A phenylalanine at the very N-terminus of the target, fimbrial protein Q from Moraxella bovis, marks one end of the binding site. From there the site follows a long, largely hydrophobic helical surface to a cluster of tyrosines and charged residues.

Target sequence: FTLIELMIVIAIIGILAAIALPAYQDYISKSQTTRVVGELAAGKTAVDAALFEGKTPKLGKAANDTEEDIGLTTTGGTARSNLMSSVNIGGGAFATGAGTLEATLGNRANKDIAGAVITQSRDAEGVWTCTINGSAAPGWKSKFVPTGCKE

The starting design is a helical minibinder of 81 residues: SSEEDKERLRRLAKEAIYLGAILAKWKGEDPREFLRGFPGAPGELKEPVSDETVPRVLDRAFEVMEEMIALTIKIIEEELQ

Computed backbone of the complex, before any changes:
Amino acid sequence: FTLIELMIVIAIIGILAAIALPAYQDYISKSQTTRVVGELAAGKTAVDAALFEGKTPKLGKAANDTEEDIGLTTTGGTARSNLMSSVNIGGGAFATGAGTLEATLGNRANKDIAGAVITQSRDAEGVWTCTINGSAAPGWKSKFVPTGCKE
Amino acid sequence: SSEEDKERLRRLAKEAIYLGAILAKWKGEDPREFLRGFPGAPGELKEPVSDETVPRVLDRAFEVMEEMIALTIKIIEEELQ
Repeated sequence: FTLIELMIVIAIIGILAAIALPAYQDYISKSQTTRVVGELAAGKTAVDAALFEGKTPKLGKAANDTEEDIGLTTTGGTARSNLMSSVNIGGGAFATGAGTLEATLGNRANKDIAGAVITQSRDAEGVWTCTINGSAAPGWKSKFVPTGCKE
Repeated sequence: SSEEDKERLRRLAKEAIYLGAILAKWKGEDPREFLRGFPGAPGELKEPVSDETVPRVLDRAFEVMEEMIALTIKIIEEELQ
């Protein structure tokens, strides 16, 4: 091996690492975003079921005659997912059937996506839409948005 | 033997360039512009790269880097004897 050949090999290792490490981070970020969207899908089903029974969907509250826990948080309000820093009900809280489930990415999520907000919105007719606001996530890329959601 | 290790290292270097070009394309970059100045850069990638295939490409890229590092160290140590 000449000195030049060895230097070329080391340069190639460096170039591959410089490409592969960011590509790995992007893959993880997209995979985690997709997983959280999937975790919220269970919440959508729970909301629909609660409203069908005439109950108000709640986070972290035991079911009773008027309220149903949709299962996304502990009783203390901590998100059950290790990829969410918080989960909230908003948008009128399904009082007329319309409302939102909002998950903020965080906890063990990749730091590029931490702070992004995934919102599942239900209208009064029961139609769900998924939107993602990545503006608070320091490394957010539009490619992280999974199929079925919009920015 | 040392000569077998050197030949394997050369083959892995060519594969590393190819894997790097695939990953650059998946990131939305021009693989030729990124790899310009290195011998053996691919002219054009024929196979599509997708979210489904990229985990295997990444696994192979990390394997190639690990083996290239190990072979490089081994060759240097043998030449210092």

Its first and third helices supply most of the interface, assisted by F34 in its second helix and F38 in a loop. All structures and effects described here are computed, and none has been confirmed by experiment. Mutations always refer to the binder, and each mutant is built on and compared with the running best.

Mutant 1 combines G20->T and K27->Q in the first helix, and its predicted affinity is higher than that of the start. The threonine rests against target I19, which glycine only grazes. The glutamine keeps the lysine's contact with target A23, reaches I19 and forms hydrogen bonds with D26 and K143. An uncharged side chain may suit a position bordered by opposite charges, although the effects of the two mutations cannot be separated here. Both are carried forward.

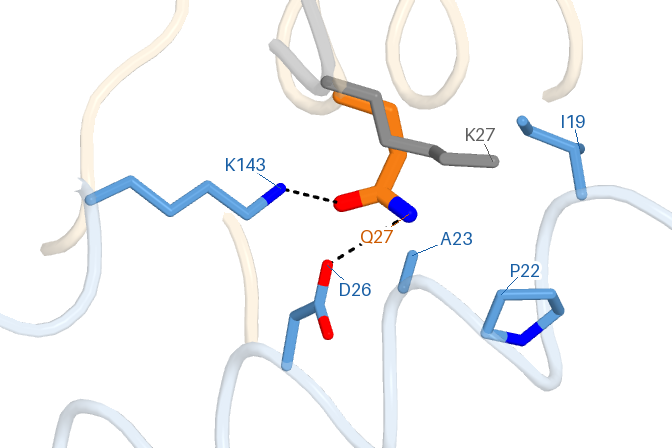
K27->Q with target I19, P22, A23, D26 and K143, showing the old side chain in gray, the new one in orange and target residues in blue. The close-ups each come from a single predicted structure, whose polar contacts are dashed; the text counts only contacts that most of the models share.

With T20->L and A24->T, mutant 2 is predicted to bind worse. The leucine extends beyond target I19 to I15 and L16, but threonine at position 24 meets I19 only faintly, and binder L23, Q27 and F34 lose their contacts with it. The added bulk may crowd this stretch of the first helix. Neither mutation is kept.

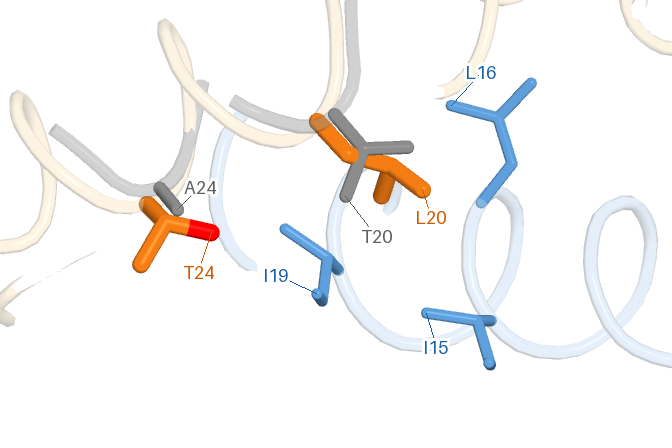
T20->L and A24->T with target I15, L16 and I19.

Mutant 3 places F62->T and M65->F in the third helix, and the modelled interface deteriorates. Binder F62 covers target A20, L21 and Y24, whereas the short, polar threonine finds no lasting partner. Phenylalanine at position 65 keeps target A17 but exchanges L16 for I13. Contacts with target I19 also fall away, so the pair plausibly disturbs the hydrophobic fit more widely. Both are discarded.

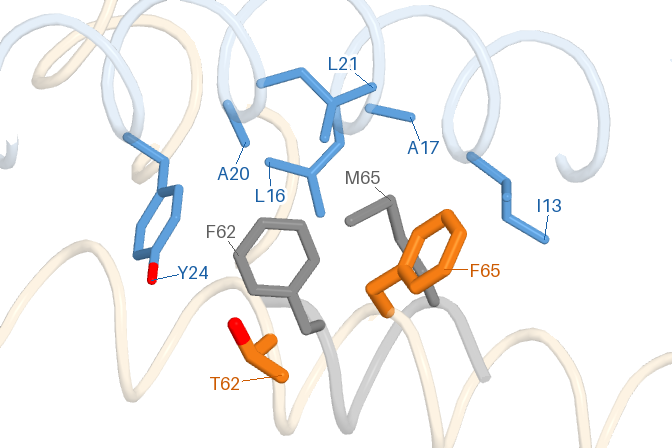
M65->F and F62->T with target I13, L16, A17, A20, L21 and Y24.

Mutant 4, carrying K14->R and P55->A, is expected to be a stronger binder. The contacts do not explain why: position 14 has no consistent target partner in either form, and position 55 touches target Y27 in both. Alanine generally suits a helix better than proline and might steady the third helix, but neither mutation is tested alone. This mutant becomes the running best.

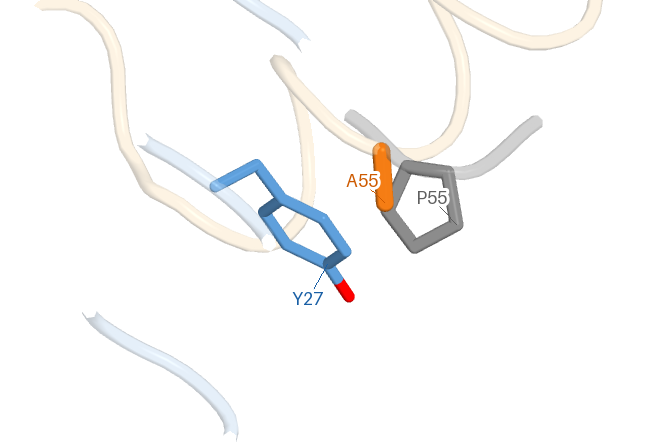
P55->A with target Y27.

In mutant 5, A13->R and I69->E leave predicted affinity about the same. The long arginine side chain lies against target I12, which alanine scarcely reaches from the first helix. In the third helix, glutamate retains the isoleucine's contact with target I13, presumably through the nonpolar part of its side chain. The running best stands.

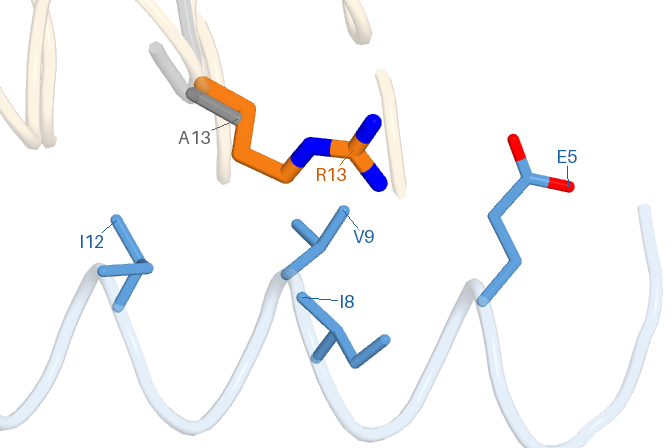
A13->R with target E5, I8, V9 and I12.

Mutant 6 pairs A24->L with I69->E, and the modelled interaction is essentially unchanged. Leucine turns a marginal contact with target I19 into a full one, but binder L23, Q27 and F34 lose theirs, which suggests that packing is redistributed more than increased. The glutamate again stays against target I13. Neither mutation is retained.

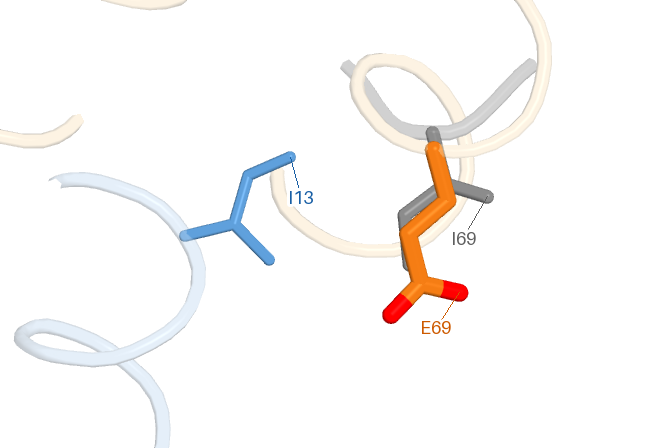
I69->E with target I13.

With A13->R and I17->V, mutant 7 is predicted to bind about as well as the running best. Here the arginine lies along target I8 and V9. Valine, one carbon smaller than isoleucine, still meets target I12, and binder A16 joins it there. The first helix appears to accommodate the pair without benefit, and it is set aside.

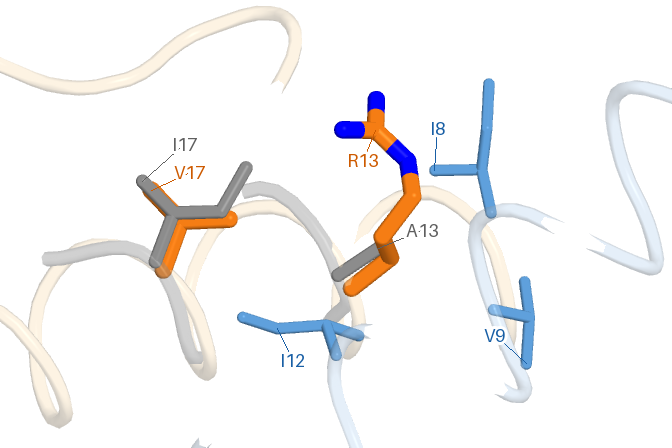
A13->R and I17->V with target I8, V9 and I12.

Mutant 8 introduces K6->W and F62->Y, with little change in predicted affinity. Near the start of the first helix, tryptophan covers target F1, E5 and L6, where lysine meets only F1. The tyrosine, however, holds none of the phenylalanine's contacts with target A20, L21 and Y24, and binder L9 and R10 give up target F1. Gains and losses may cancel, and the mutations are not adopted.

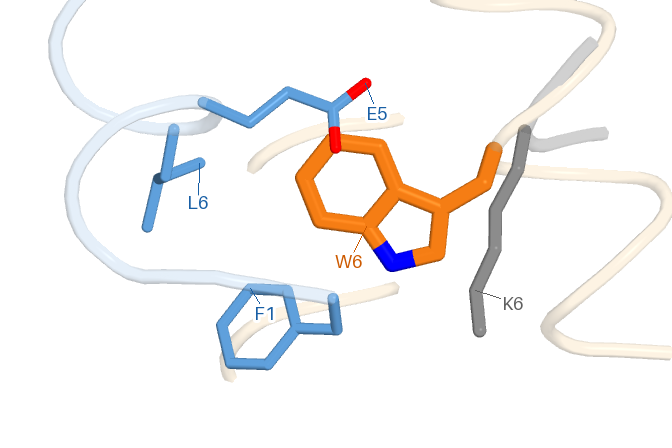
K6->W with target F1, E5 and L6.

The mutations in mutant 9 are T20->G and A70->E, and the modelled interface neither improves nor deteriorates. The return to glycine leaves only glancing contact with target L16 and I19, while position 70 in the third helix has no regular target partner before or after. Unless the glutamate compensates indirectly, the threonine seems to contribute little. The running best keeps T20 and A70.

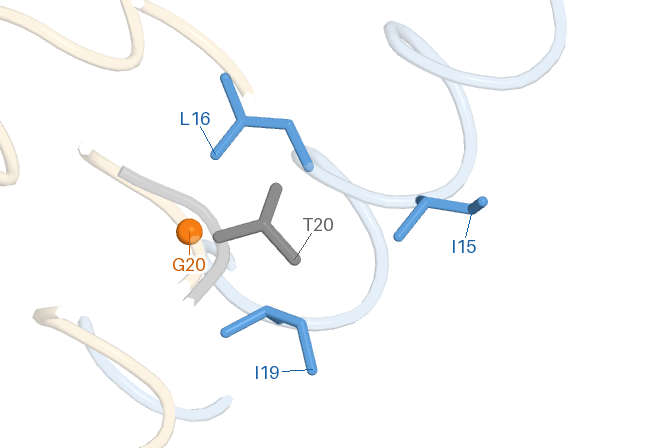
T20->G with target I15, L16 and I19.

Mutant 10, with R10->M and T72->L, is expected to be a binder of similar strength. Methionine forfeits the arginine's contact with target F1 and its salt bridge to E5, although binder K6 now pairs with that glutamate. In the third helix, leucine settles against target L6 and I10, where threonine only skims L6 and V9. The substitute salt bridge and added hydrophobic contact may offset the loss. Neither mutation goes forward.

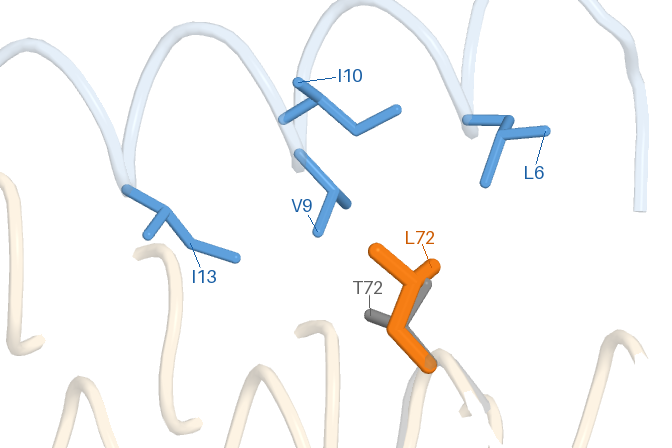
T72->L with target L6, V9, I10 and I13.

In mutant 11, A13->R and L23->I make the modelled interaction slightly stronger. This time the arginine forms a salt bridge with target E5 while leaning on V9. Isoleucine keeps the leucine's partners, target I19 and A20, though binder Q27 loses target I19 and binder L58 loses target Y27. The salt bridge may help, but A13->R brings no net gain in mutants 5 and 7, so the credit belongs to the pair. Both enter the running best.

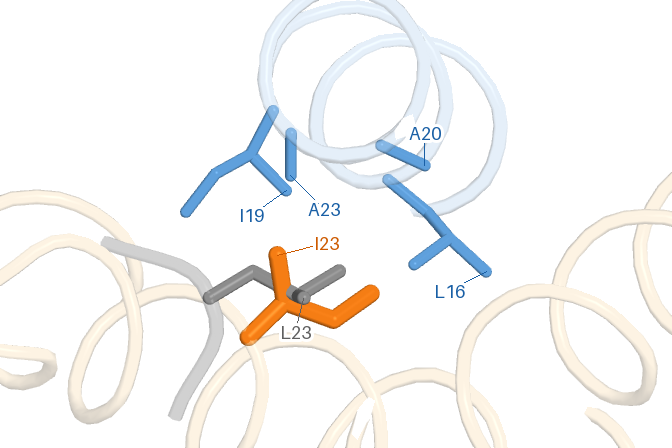
L23->I with target L16, I19, A20 and A23.

Mutant 12 carries Q27->D and P39->I, and predicted affinity is lower. Aspartate replaces the hydrogen bond to target K143 with a salt bridge, but it loses A23 and brings a negative charge close to D26. Position 39 in the binder's loop makes no stable target contact in either form, yet neighbouring F38 loses target I8 and I15. Charge repulsion, an altered loop or both could be responsible, and the pair is dropped.

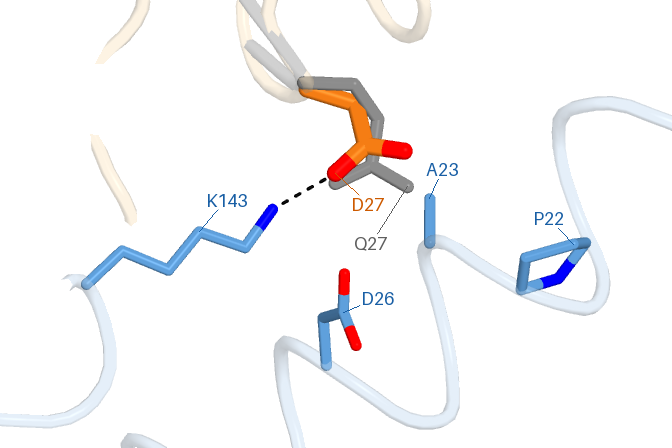
Q27->D with target P22, A23, D26 and K143.

With I17->Y and Q27->M, mutant 13 roughly matches the running best in predicted affinity. Tyrosine meets target I12, as isoleucine and valine do. Methionine gives up the hydrogen bond to target K143 and instead lies across P22, A23 and D26. That bond therefore appears replaceable by packing from another uncharged side chain. The running best is unchanged.

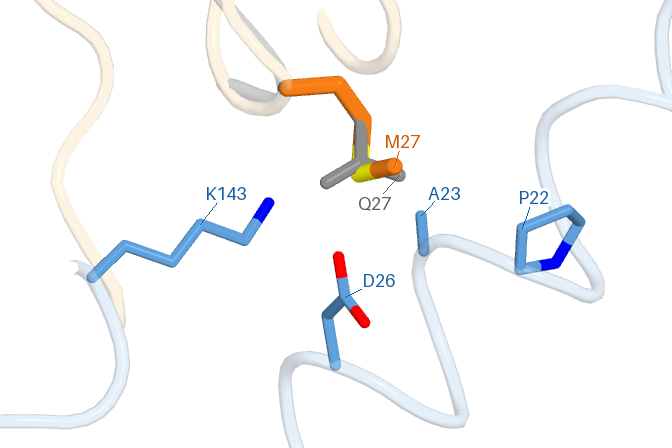
Q27->M with target P22, A23, D26 and K143.

Mutant 14 combines P31->D and I69->T, and the modelled interaction stays about level. Aspartate in the second helix just brushes target I19, where proline has no persistent contact. The smaller threonine retains only a light touch on target I13. Together with the glutamate variants, this suggests that binder position 69 is tolerant, perhaps because binder M68 also covers target I13. Neither mutation is kept.

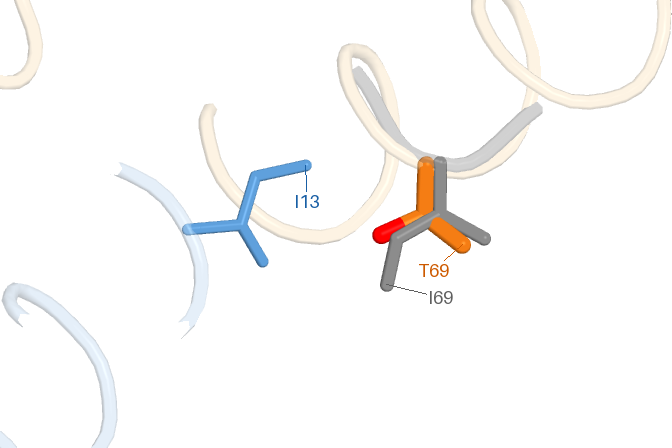
I69->T with target I13.

Mutant 15, bearing L9->W and I23->M, is expected to be a weaker binder. Both first-helix positions keep their partners: target F1 and V9 for the tryptophan, and I19 and A20 for the methionine. Elsewhere some contacts form, but binder R10 loses its salt bridge to target E5, and binder F38 and F62 lose target I8 and A20, respectively. The bulkier or longer side chains may shift how the binder sits. Both are rejected.

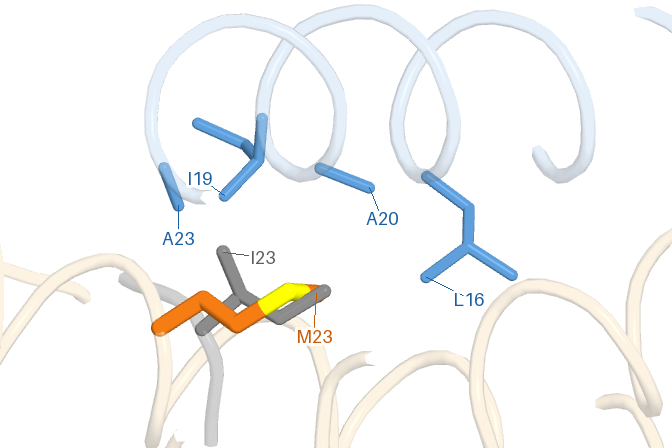
I23->M with target L16, I19, A20 and A23.

Mutant 16 applies T20->G and A70->E to the running best from mutant 11, and predicted affinity hardly moves. In this background the threonine is only loosely in touch with target I12, I15, L16 and I19, so glycine has little to lose. Position 70 again plays no consistent part in the interface, and the pair is not carried forward.

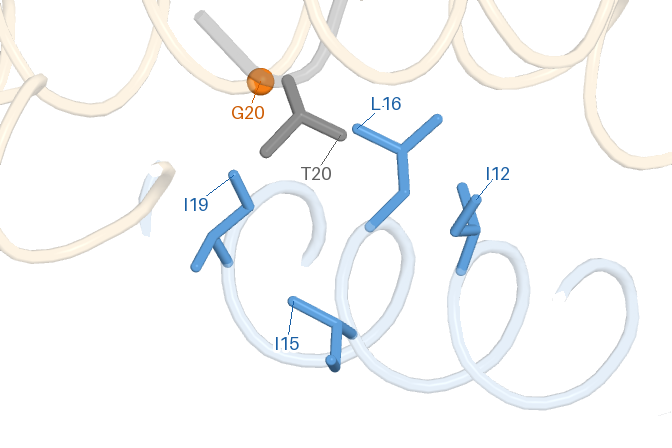
T20->G with target I12, I15, L16 and I19.

The best design overall is mutant 11: SSEEDKERLRRLRREAIYLTAIIAKWQGEDPREFLRGFPGAPGELKEPVSDETVARVLDRAFEVMEEMIALTIKIIEEELQ

It differs from the start by A13->R, K14->R, G20->T, L23->I, K27->Q and P55->A. It is predicted to bind far better than the starting design, and its interface is modelled with confidence.

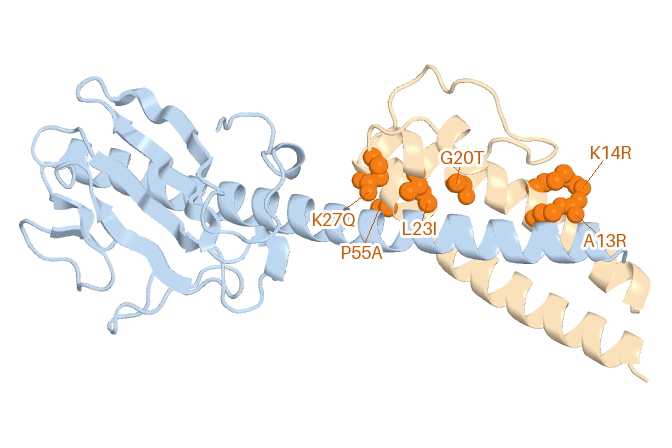
The whole final complex, with the target in pale blue, the binder in pale orange and side chains that differ from the start as orange spheres.

Against this target, the predictions favor a long hydrophobic face with polar partners at either end. In the middle, binder I17, I23, F34 and F38 cover the target from I8 to A20. Along the third helix, binder L58, A61, F62, M65, M68 and I69 cover target I13 to Y24. At the target's N-terminal end, F1 meets binder K6, L9 and R10, and target E5 pairs with arginines at binder positions 10 and 13. At the other end, binder W26 and A55 meet target Y27, binder D51 pairs with target K30, and position 27 does best with an uncharged residue such as glutamine or methionine.

Binder positions 17 and 69 appear permissive, and position 20 accepts glycine or threonine. The predictions disfavor aspartate at 27 beside target D26 together with isoleucine at 39, leucine at 20 with threonine at 24, threonine at 62 with phenylalanine at 65, and tryptophan at 9 with methionine at 23. Each caution applies to the pair tested. More generally, a larger side chain that gains contacts while its neighbours lose theirs brings no predicted advantage in this series.